# Side-chain requirements of a nanobody interface with RelE

The target is the addiction module toxin RelE from Spirochaetales, or possibly a single domain of it. Its site spans strand edges and loops, along with a little helix.

Target sequence: MRIFKTKRFTKLSDKAGITDTDLITAAEEVNRGEYEADLGGGVFKKRVARVGAGKSGGYRVILFFRQDERLIFSYVFAKSNRGNIDDAELRAFRATAKGDLEYTEDQMNAFVKKGLYKELGA

Starting nanobody: QVQLVESGGALVQPGGSLRLSCAASGFTSSNALLRWYRQAPGKEREWVAGMNVKSGGRSYEDSVKGRFTISRDDARNTVYLQMNSLKPEDTAVYYCNVWGKNDYWGQGTQVTVSS

Predicted starting complex, target first:
Amino acid sequence: MRIFKTKRFTKLSDKAGITDTDLITAAEEVNRGEYEADLGGGVFKKRVARVGAGKSGGYRVILFFRQDERLIFSYVFAKSNRGNIDDAELRAFRATAKGDLEYTEDQMNAFVKKGLYKELGA
Amino acid sequence: QVQLVESGGALVQPGGSLRLSCAASGFTSSNALLRWYRQAPGKEREWVAGMNVKSGGRSYEDSVKGRFTISRDDARNTVYLQMNSLKPEDTAVYYCNVWGKNDYWGQGTQVTVSS
Repeated sequence: MRIFKTKRFTKLSDKAGITDTDLITAAEEVNRGEYEADLGGGVFKKRVARVGAGKSGGYRVILFFRQDERLIFSYVFAKSNRGNIDDAELRAFRATAKGDLEYTEDQMNAFVKKGLYKELGA
Repeated sequence: QVQLVESGGALVQPGGSLRLSCAASGFTSSNALLRWYRQAPGKEREWVAGMNVKSGGRSYEDSVKGRFTISRDDARNTVYLQMNSLKPEDTAVYYCNVWGKNDYWGQGTQVTVSS
């Protein structure tokens, strides 16, 4: 399975202190069927815990996923800052996921070369 | 050709239990995600539970966690949803789904939890 993060997600996750190791672990859990919610259209919500004594990190990631093929981290938020994404955001994520999950491997390679995506664990 | 047929939907009292079945024919995939969705009147279809065929990993929507259990009978190619401690807000048409490279849906089965 190939794992990516978008340019937007990279900025947000760096600011949140979420490491690539944390993201790879979360992606492998999702690929095993371990996630918080299936939001439809290939859009999933996953809890990402930070290493911290006695407290879960409380972060949620929005990702686009196709089993054993591709996972793209798209958005991250702290539950303390917002409870959930709204319906309009979800519709936009579903539309984006359709494109992102249907790109060919050559298209994805070109996007990584252009810096639109970063591939993890490669 | 893939066909999914749900059964087991009924009228039950609050606190009751039901077991939904989804018989699959024409499709078996080692890389599929088995899912249950539901749709209440006037609402969008919402995810309830999922099971990864390969790993057996299971996930549940928060409002059903601890009350509902997704399972599979490999020999019968059948997916189940055991629903316990049913509440009026669980009233919906329940849909079985197989998701992979293709997206297959059943016709749905009505669950009504009546006070």

Residues are numbered sequentially along each chain, without an antibody numbering scheme. All structures and binding outcomes here are computational predictions, not measurements.

The site includes the target's N31 to D38, the patch around G42, F44 and F65, and the run from R66 to E69. In the starting design, binder R35 forms a salt bridge with target D38, binder Y37 hydrogen-bonds to the same residue, and binder W47 lies against target Y35, A37 and D38. Each round alters the best design so far and is judged against it.

## The F44 patch and the turn at target R32

Round 1 changes W to Y at position 99, in CDR3, and the predicted effect is an increase in binding. The tryptophan rests on target G42 and F44. The tyrosine keeps F44, reaches F65 and R66, and hydrogen-bonds to the F65 backbone, which suggests that a ring with a polar tip suits this patch. Y99 is carried forward.

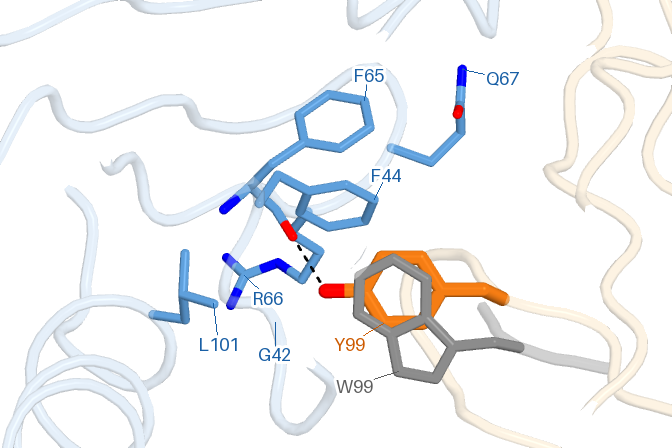
W to Y at position 99 among target G42, F44, F65 and R66, with the old side chain gray, the new one orange and target residues blue. Here and below, any dashes link polar atoms that lie close in one sampled model; a bond that most other predictions lack is treated as absent in the text.

In round 2, R to H at position 58, in CDR2, probably boosts affinity according to the model. The arginine only grazes target G33, and the histidine is similarly tenuous against R32, G33 and E34. These contacts do not explain the gain, but H58 is kept.

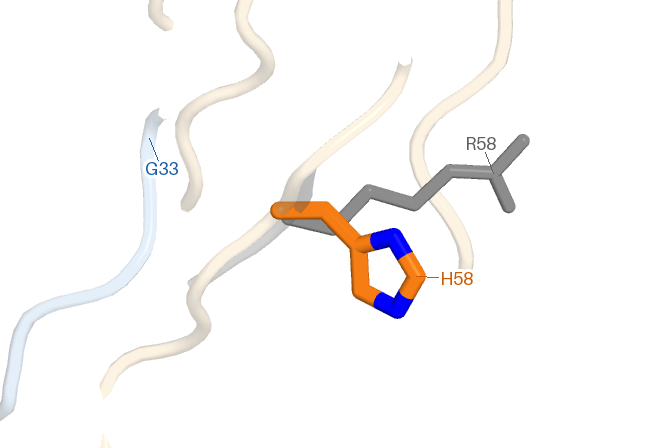
R to H at position 58 beside target G33.

For round 3, G to F at neighboring position 57, the forecast is much worse binding. The glycine lies lightly against target R32, G33 and E34, whereas the variant has no reliable bound arrangement. There may be no room for a side chain here, and G57 stays.

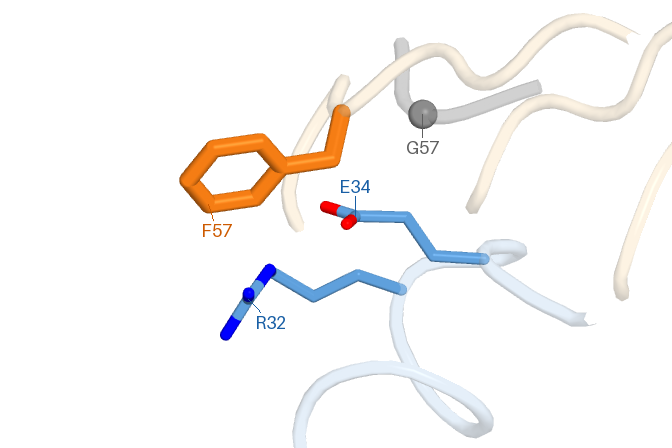
G to F at position 57 near target R32 and E34.

## CDR1 and CDR2 along the target backbone

Round 4 combines A to P at position 32, R to K at position 35 and S to G at position 55, which together are expected to reduce affinity sharply. In CDR1, the proline gives up the alanine's faint contact with target Q67, while the lysine preserves the salt bridge to D38. In CDR2, the glycine loses the serine's packing and hydrogen bond at target R32. Binder N31 and K101 also leave target D68 and E69, respectively. No single replacement can be blamed, and none is kept.

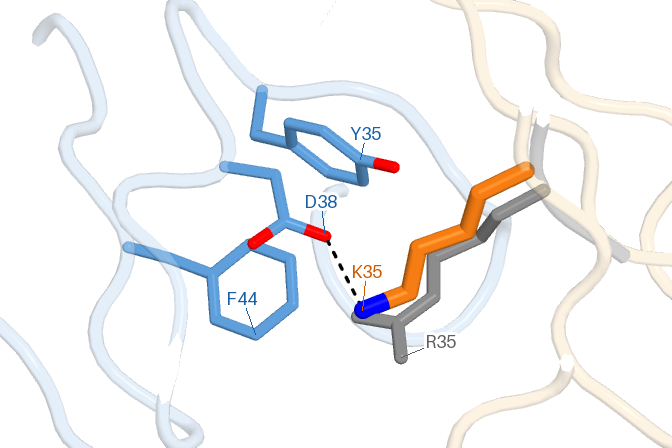
R to K at position 35 with target Y35, D38 and F44.

With N to D at position 52 in round 5, predicted engagement with the target fades greatly. The CDR2 asparagine packs against target R32 and hydrogen-bonds to the backbone of target N31; with aspartate, the model cannot place the binder convincingly. A negative charge facing backbone carbonyls is a plausible cause. The replacement is dropped.

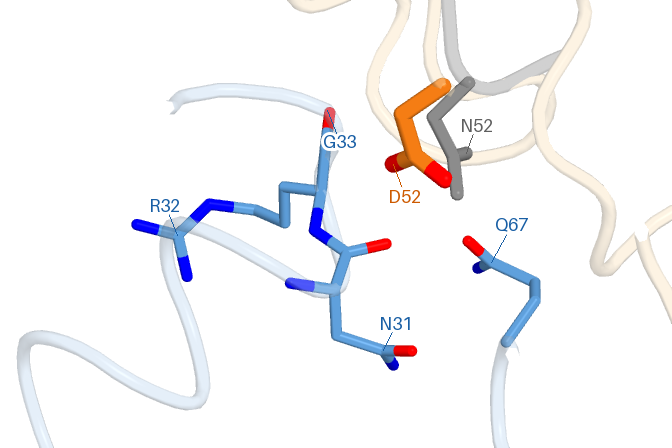
N to D at position 52, overlaid on the earlier design's pose, near target N31, R32 and Q67.

Once N to A at position 52 is made in round 6, binding is expected to increase. Alanine still packs against target R32 but forgoes the hydrogen bond. Binder K54 gains a salt bridge to target D68, while binder N31, Y99 and K101 lose contacts with target D68, R66 and E69, respectively. The asparagine's bond thus seems dispensable, and a small, neutral side chain may fit more easily. A52 is adopted.

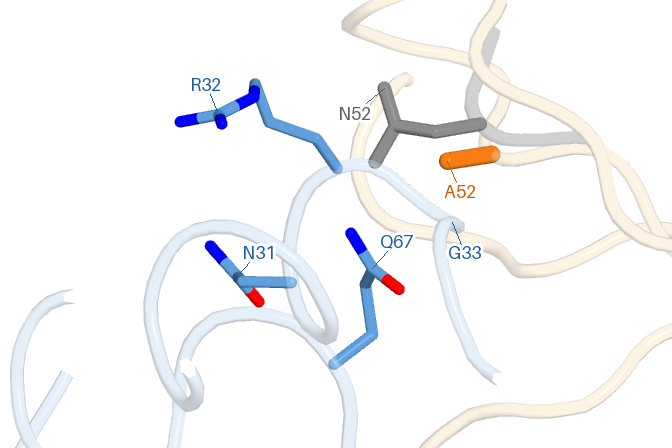
N to A at position 52 near target N31, R32 and Q67.

Round 7 changes S to P at position 55, and the computed effect is a large decrease in binding. The serine packs against target R32 and hydrogen-bonds to its backbone, but the proline makes no lasting contact. Its rigid ring may distort this part of CDR2, and S55 remains.

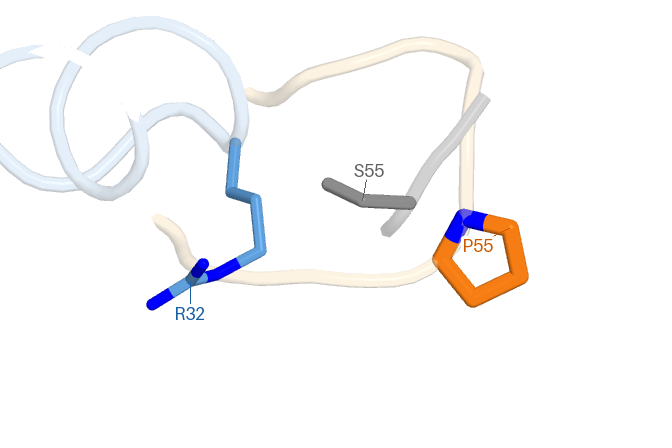
S to P at position 55 beside target R32.

In round 8, the model indicates that G to D at position 57 probably lowers affinity severely. The glycine by now forms a main-chain hydrogen bond with target R32, and the aspartate variant finds no dependable pose. Like phenylalanine, aspartate may obstruct this close approach, so it is discarded.

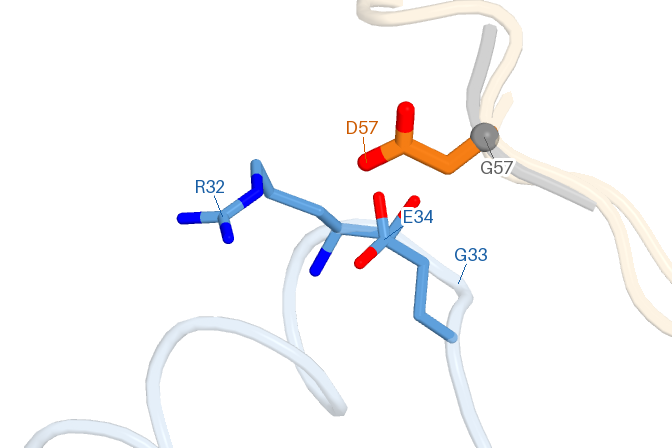
D in place of G at position 57, overlaid on the earlier design's pose, near target R32, G33 and E34.

For round 9, S to T at position 59 in CDR2, the forecast is essentially unchanged binding. Threonine retains the serine's packing on target Y35 and its hydrogen bond to the G33 backbone, but loses the bond to the Y35 backbone. New packing elsewhere, on target R66, Q67 and E69, may compensate. S59 stays.

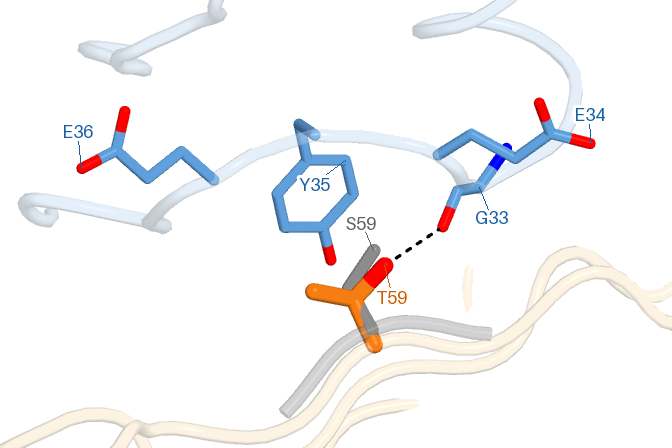
S to T at position 59 alongside target G33, E34, Y35 and E36.

## CDR3 and the flanks of CDR2

Introducing Y to F at position 99 in round 10 is expected to reduce affinity greatly. The phenylalanine packs against target G42 and F44 but cannot make the tyrosine's hydrogen bond to the F65 backbone. Since the two differ only by a hydroxyl, that bond probably matters, in line with round 1. Y99 is retained.

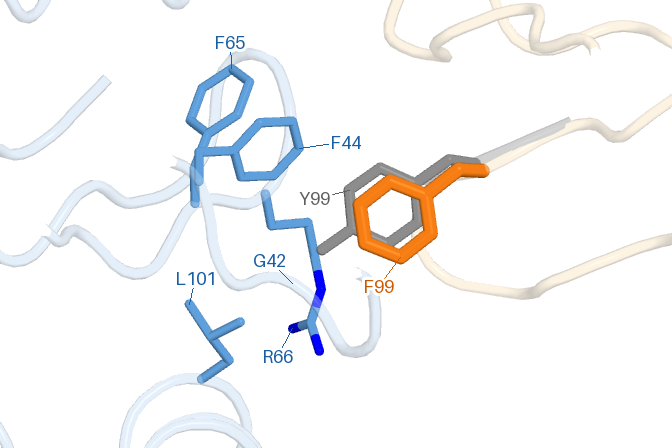
Y to F at position 99 among target G42, F44 and F65.

With S to K at position 55 in round 11, predicted engagement remains about steady. Lysine loses the serine's hydrogen bond to target R32, but packs against target N31, R32 and Q67 and forms a salt bridge with D68. Binder A32 gains a backbone bond to Q67, while binder K54 loses its own bridge to D68. The gains and losses appear to cancel, and the serine is left in place.

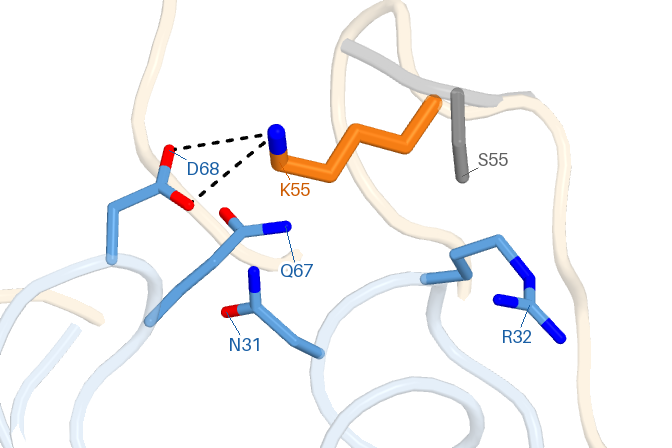
S to K at position 55 with target N31, R32, Q67 and D68.

Once G to F at position 100 is made in round 12, binding is expected to fall steeply. The CDR3 glycine brushes target R66, and the phenylalanine merely brushes E69. Although binder K101 gains packing on R66, binder Y99 comes away from target F44. The added bulk or lost flexibility may unseat the tyrosine, and G100 stays.

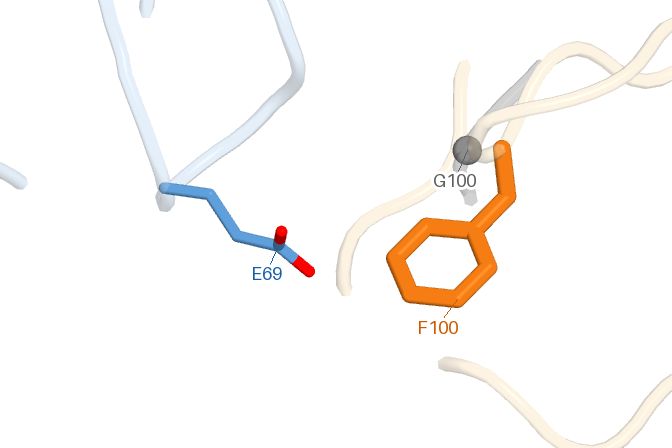
G to F at position 100 near target E69.

Round 13 changes G to R at position 50, and the predicted effect is a large decrease in binding. This CDR2 glycine just reaches target Y35, and with arginine no credible complex emerges. A long, charged side chain probably cannot fit against the target here. The replacement is set aside.

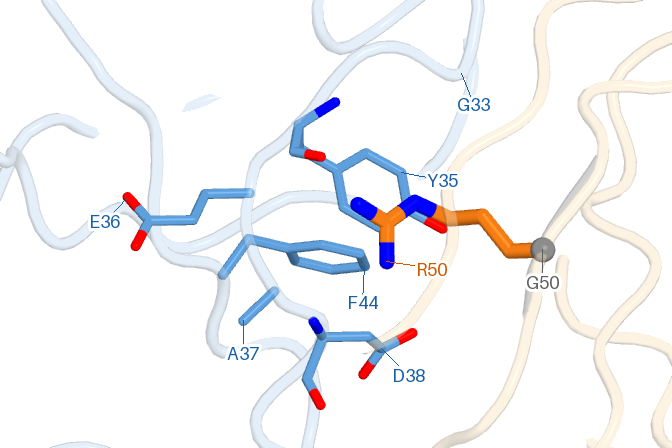
G to R at position 50, overlaid on the earlier design's pose, near target Y35, A37, D38 and F44.

In round 14, G to S at position 57 probably lowers affinity drastically, according to the model. The glycine's main-chain bond to target R32 again gives way to an uncertain pose. Because even serine is disfavored, the position seems to need either the absence of a side chain or a backbone shape that glycine adopts readily. G57 is preserved.

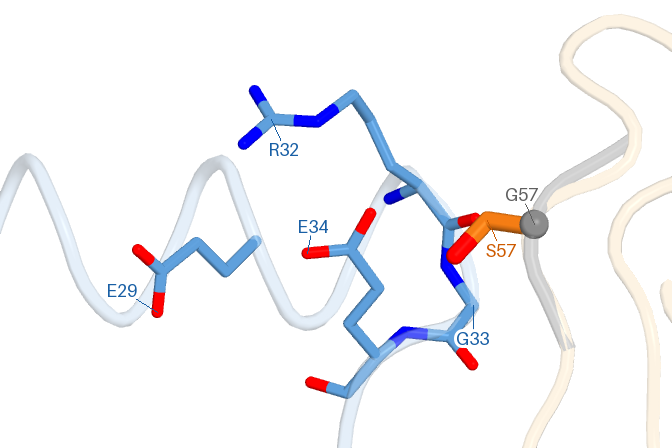
G to S at position 57, overlaid on the earlier design's pose, near target E29, R32, G33 and E34.

## The rim at target Q67, D68 and neighboring patches

For round 15, which combines A to G at position 32, K to N at position 54 and G to K at position 56, the forecast is better binding. Binder G32 makes a backbone hydrogen bond to target Q67, which the alanine only grazes. N54 trades the lysine's salt bridge to target D68 for hydrogen bonds to Q67 and D68. K56 skims target R32, where the glycine has no stable contact.

Nearby, binder N31 gains hydrogen bonds to the target's Q67 backbone and E69, and binder L33 packs against Q67, although binder S55 loses its bond to target R32. The richer polar network may explain the gain, but no replacement can be credited alone. All three are carried forward.

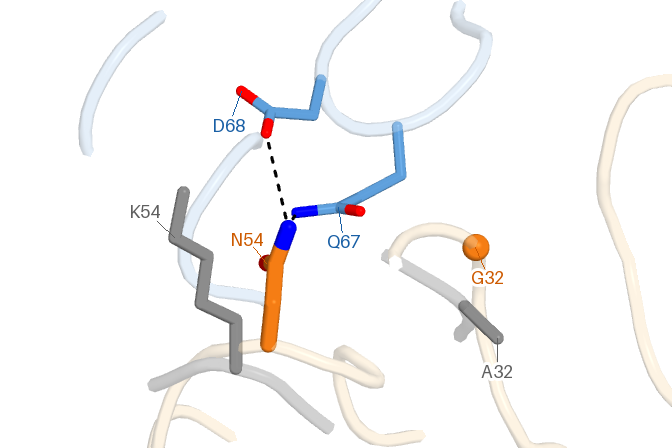
K to N at position 54 and A to G at position 32 with target Q67 and D68.

Introducing Y to V at position 99 in round 16 is expected to reduce affinity heavily. The tyrosine covers target G42, F44 and F65 and bonds to the F65 backbone, whereas the valine variant cannot be positioned with confidence. Valine presumably lacks both the reach and the hydroxyl, and Y99 remains.

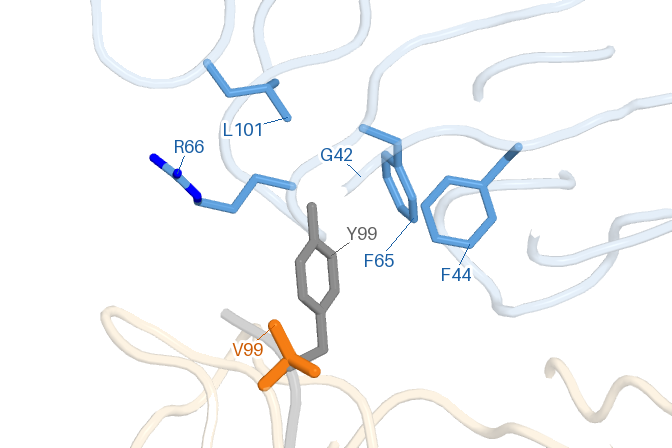
Y to V at position 99, overlaid on the earlier design's pose, near target G42, F44 and F65.

With K to R at position 56 in round 17, predicted engagement stays about level. Both basic side chains only skim target R32, which may be why they are interchangeable. Binder Y99 loses its packing on target F65 without evident cost. K56 is kept.

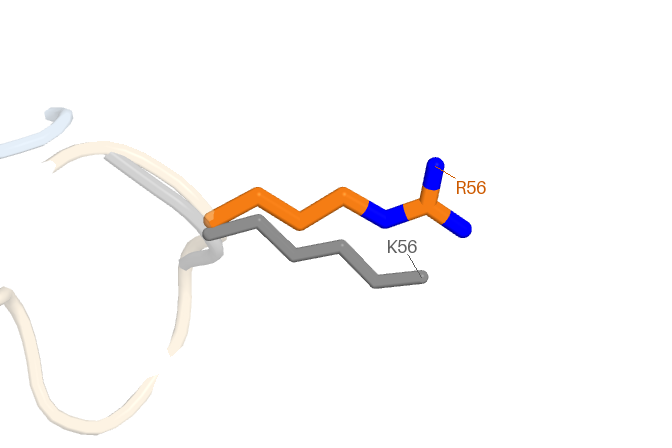
Close-up of K to R at position 56, with no target residue near enough to be drawn.

## The resulting interface

The best design overall comes from round 15 and carries G32, A52, N54, K56, H58 and Y99. It is predicted to bind far better than the starting nanobody, with a confidently modelled interface.

Final sequence: QVQLVESGGALVQPGGSLRLSCAASGFTSSNGLLRWYRQAPGKEREWVAGMAVNSKGHSYEDSVKGRFTISRDDARNTVYLQMNSLKPEDTAVYYCNVYGKNDYWGQGTQVTVSS

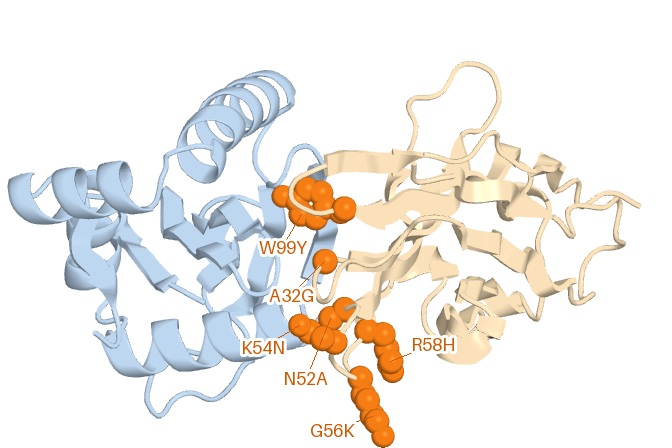
The final complex, with the target pale blue, the binder pale orange and side chains that differ from the start shown as orange spheres.

The predictions favor tyrosine at binder position 99, whose ring covers the target's F44 patch while its hydroxyl appears to bond to the F65 backbone. In CDR2, they favor glycine at 57 against target R32, a small neutral residue at 52, and serine or threonine at 59 beside target G33 and Y35. Histidine is preferred to arginine at 58, for unclear reasons.

At the target's Q67 to E69 rim, the favored design offers hydrogen bonds from binder N31, G32 and N54, though these are not tested separately. Binder L33, R35, Y37 and W47 engage the target's Y35, D38 and F44 region from the starting design to the final one, but their individual importance is likewise unmeasured by these rounds. Position 55 tolerates serine or lysine, and 56 lysine or arginine. The predictions argue against bulky replacements for the glycines at 50 and 100, any side chain at 57, aspartate at 52, proline at 55, and loss of the tyrosine hydroxyl at 99.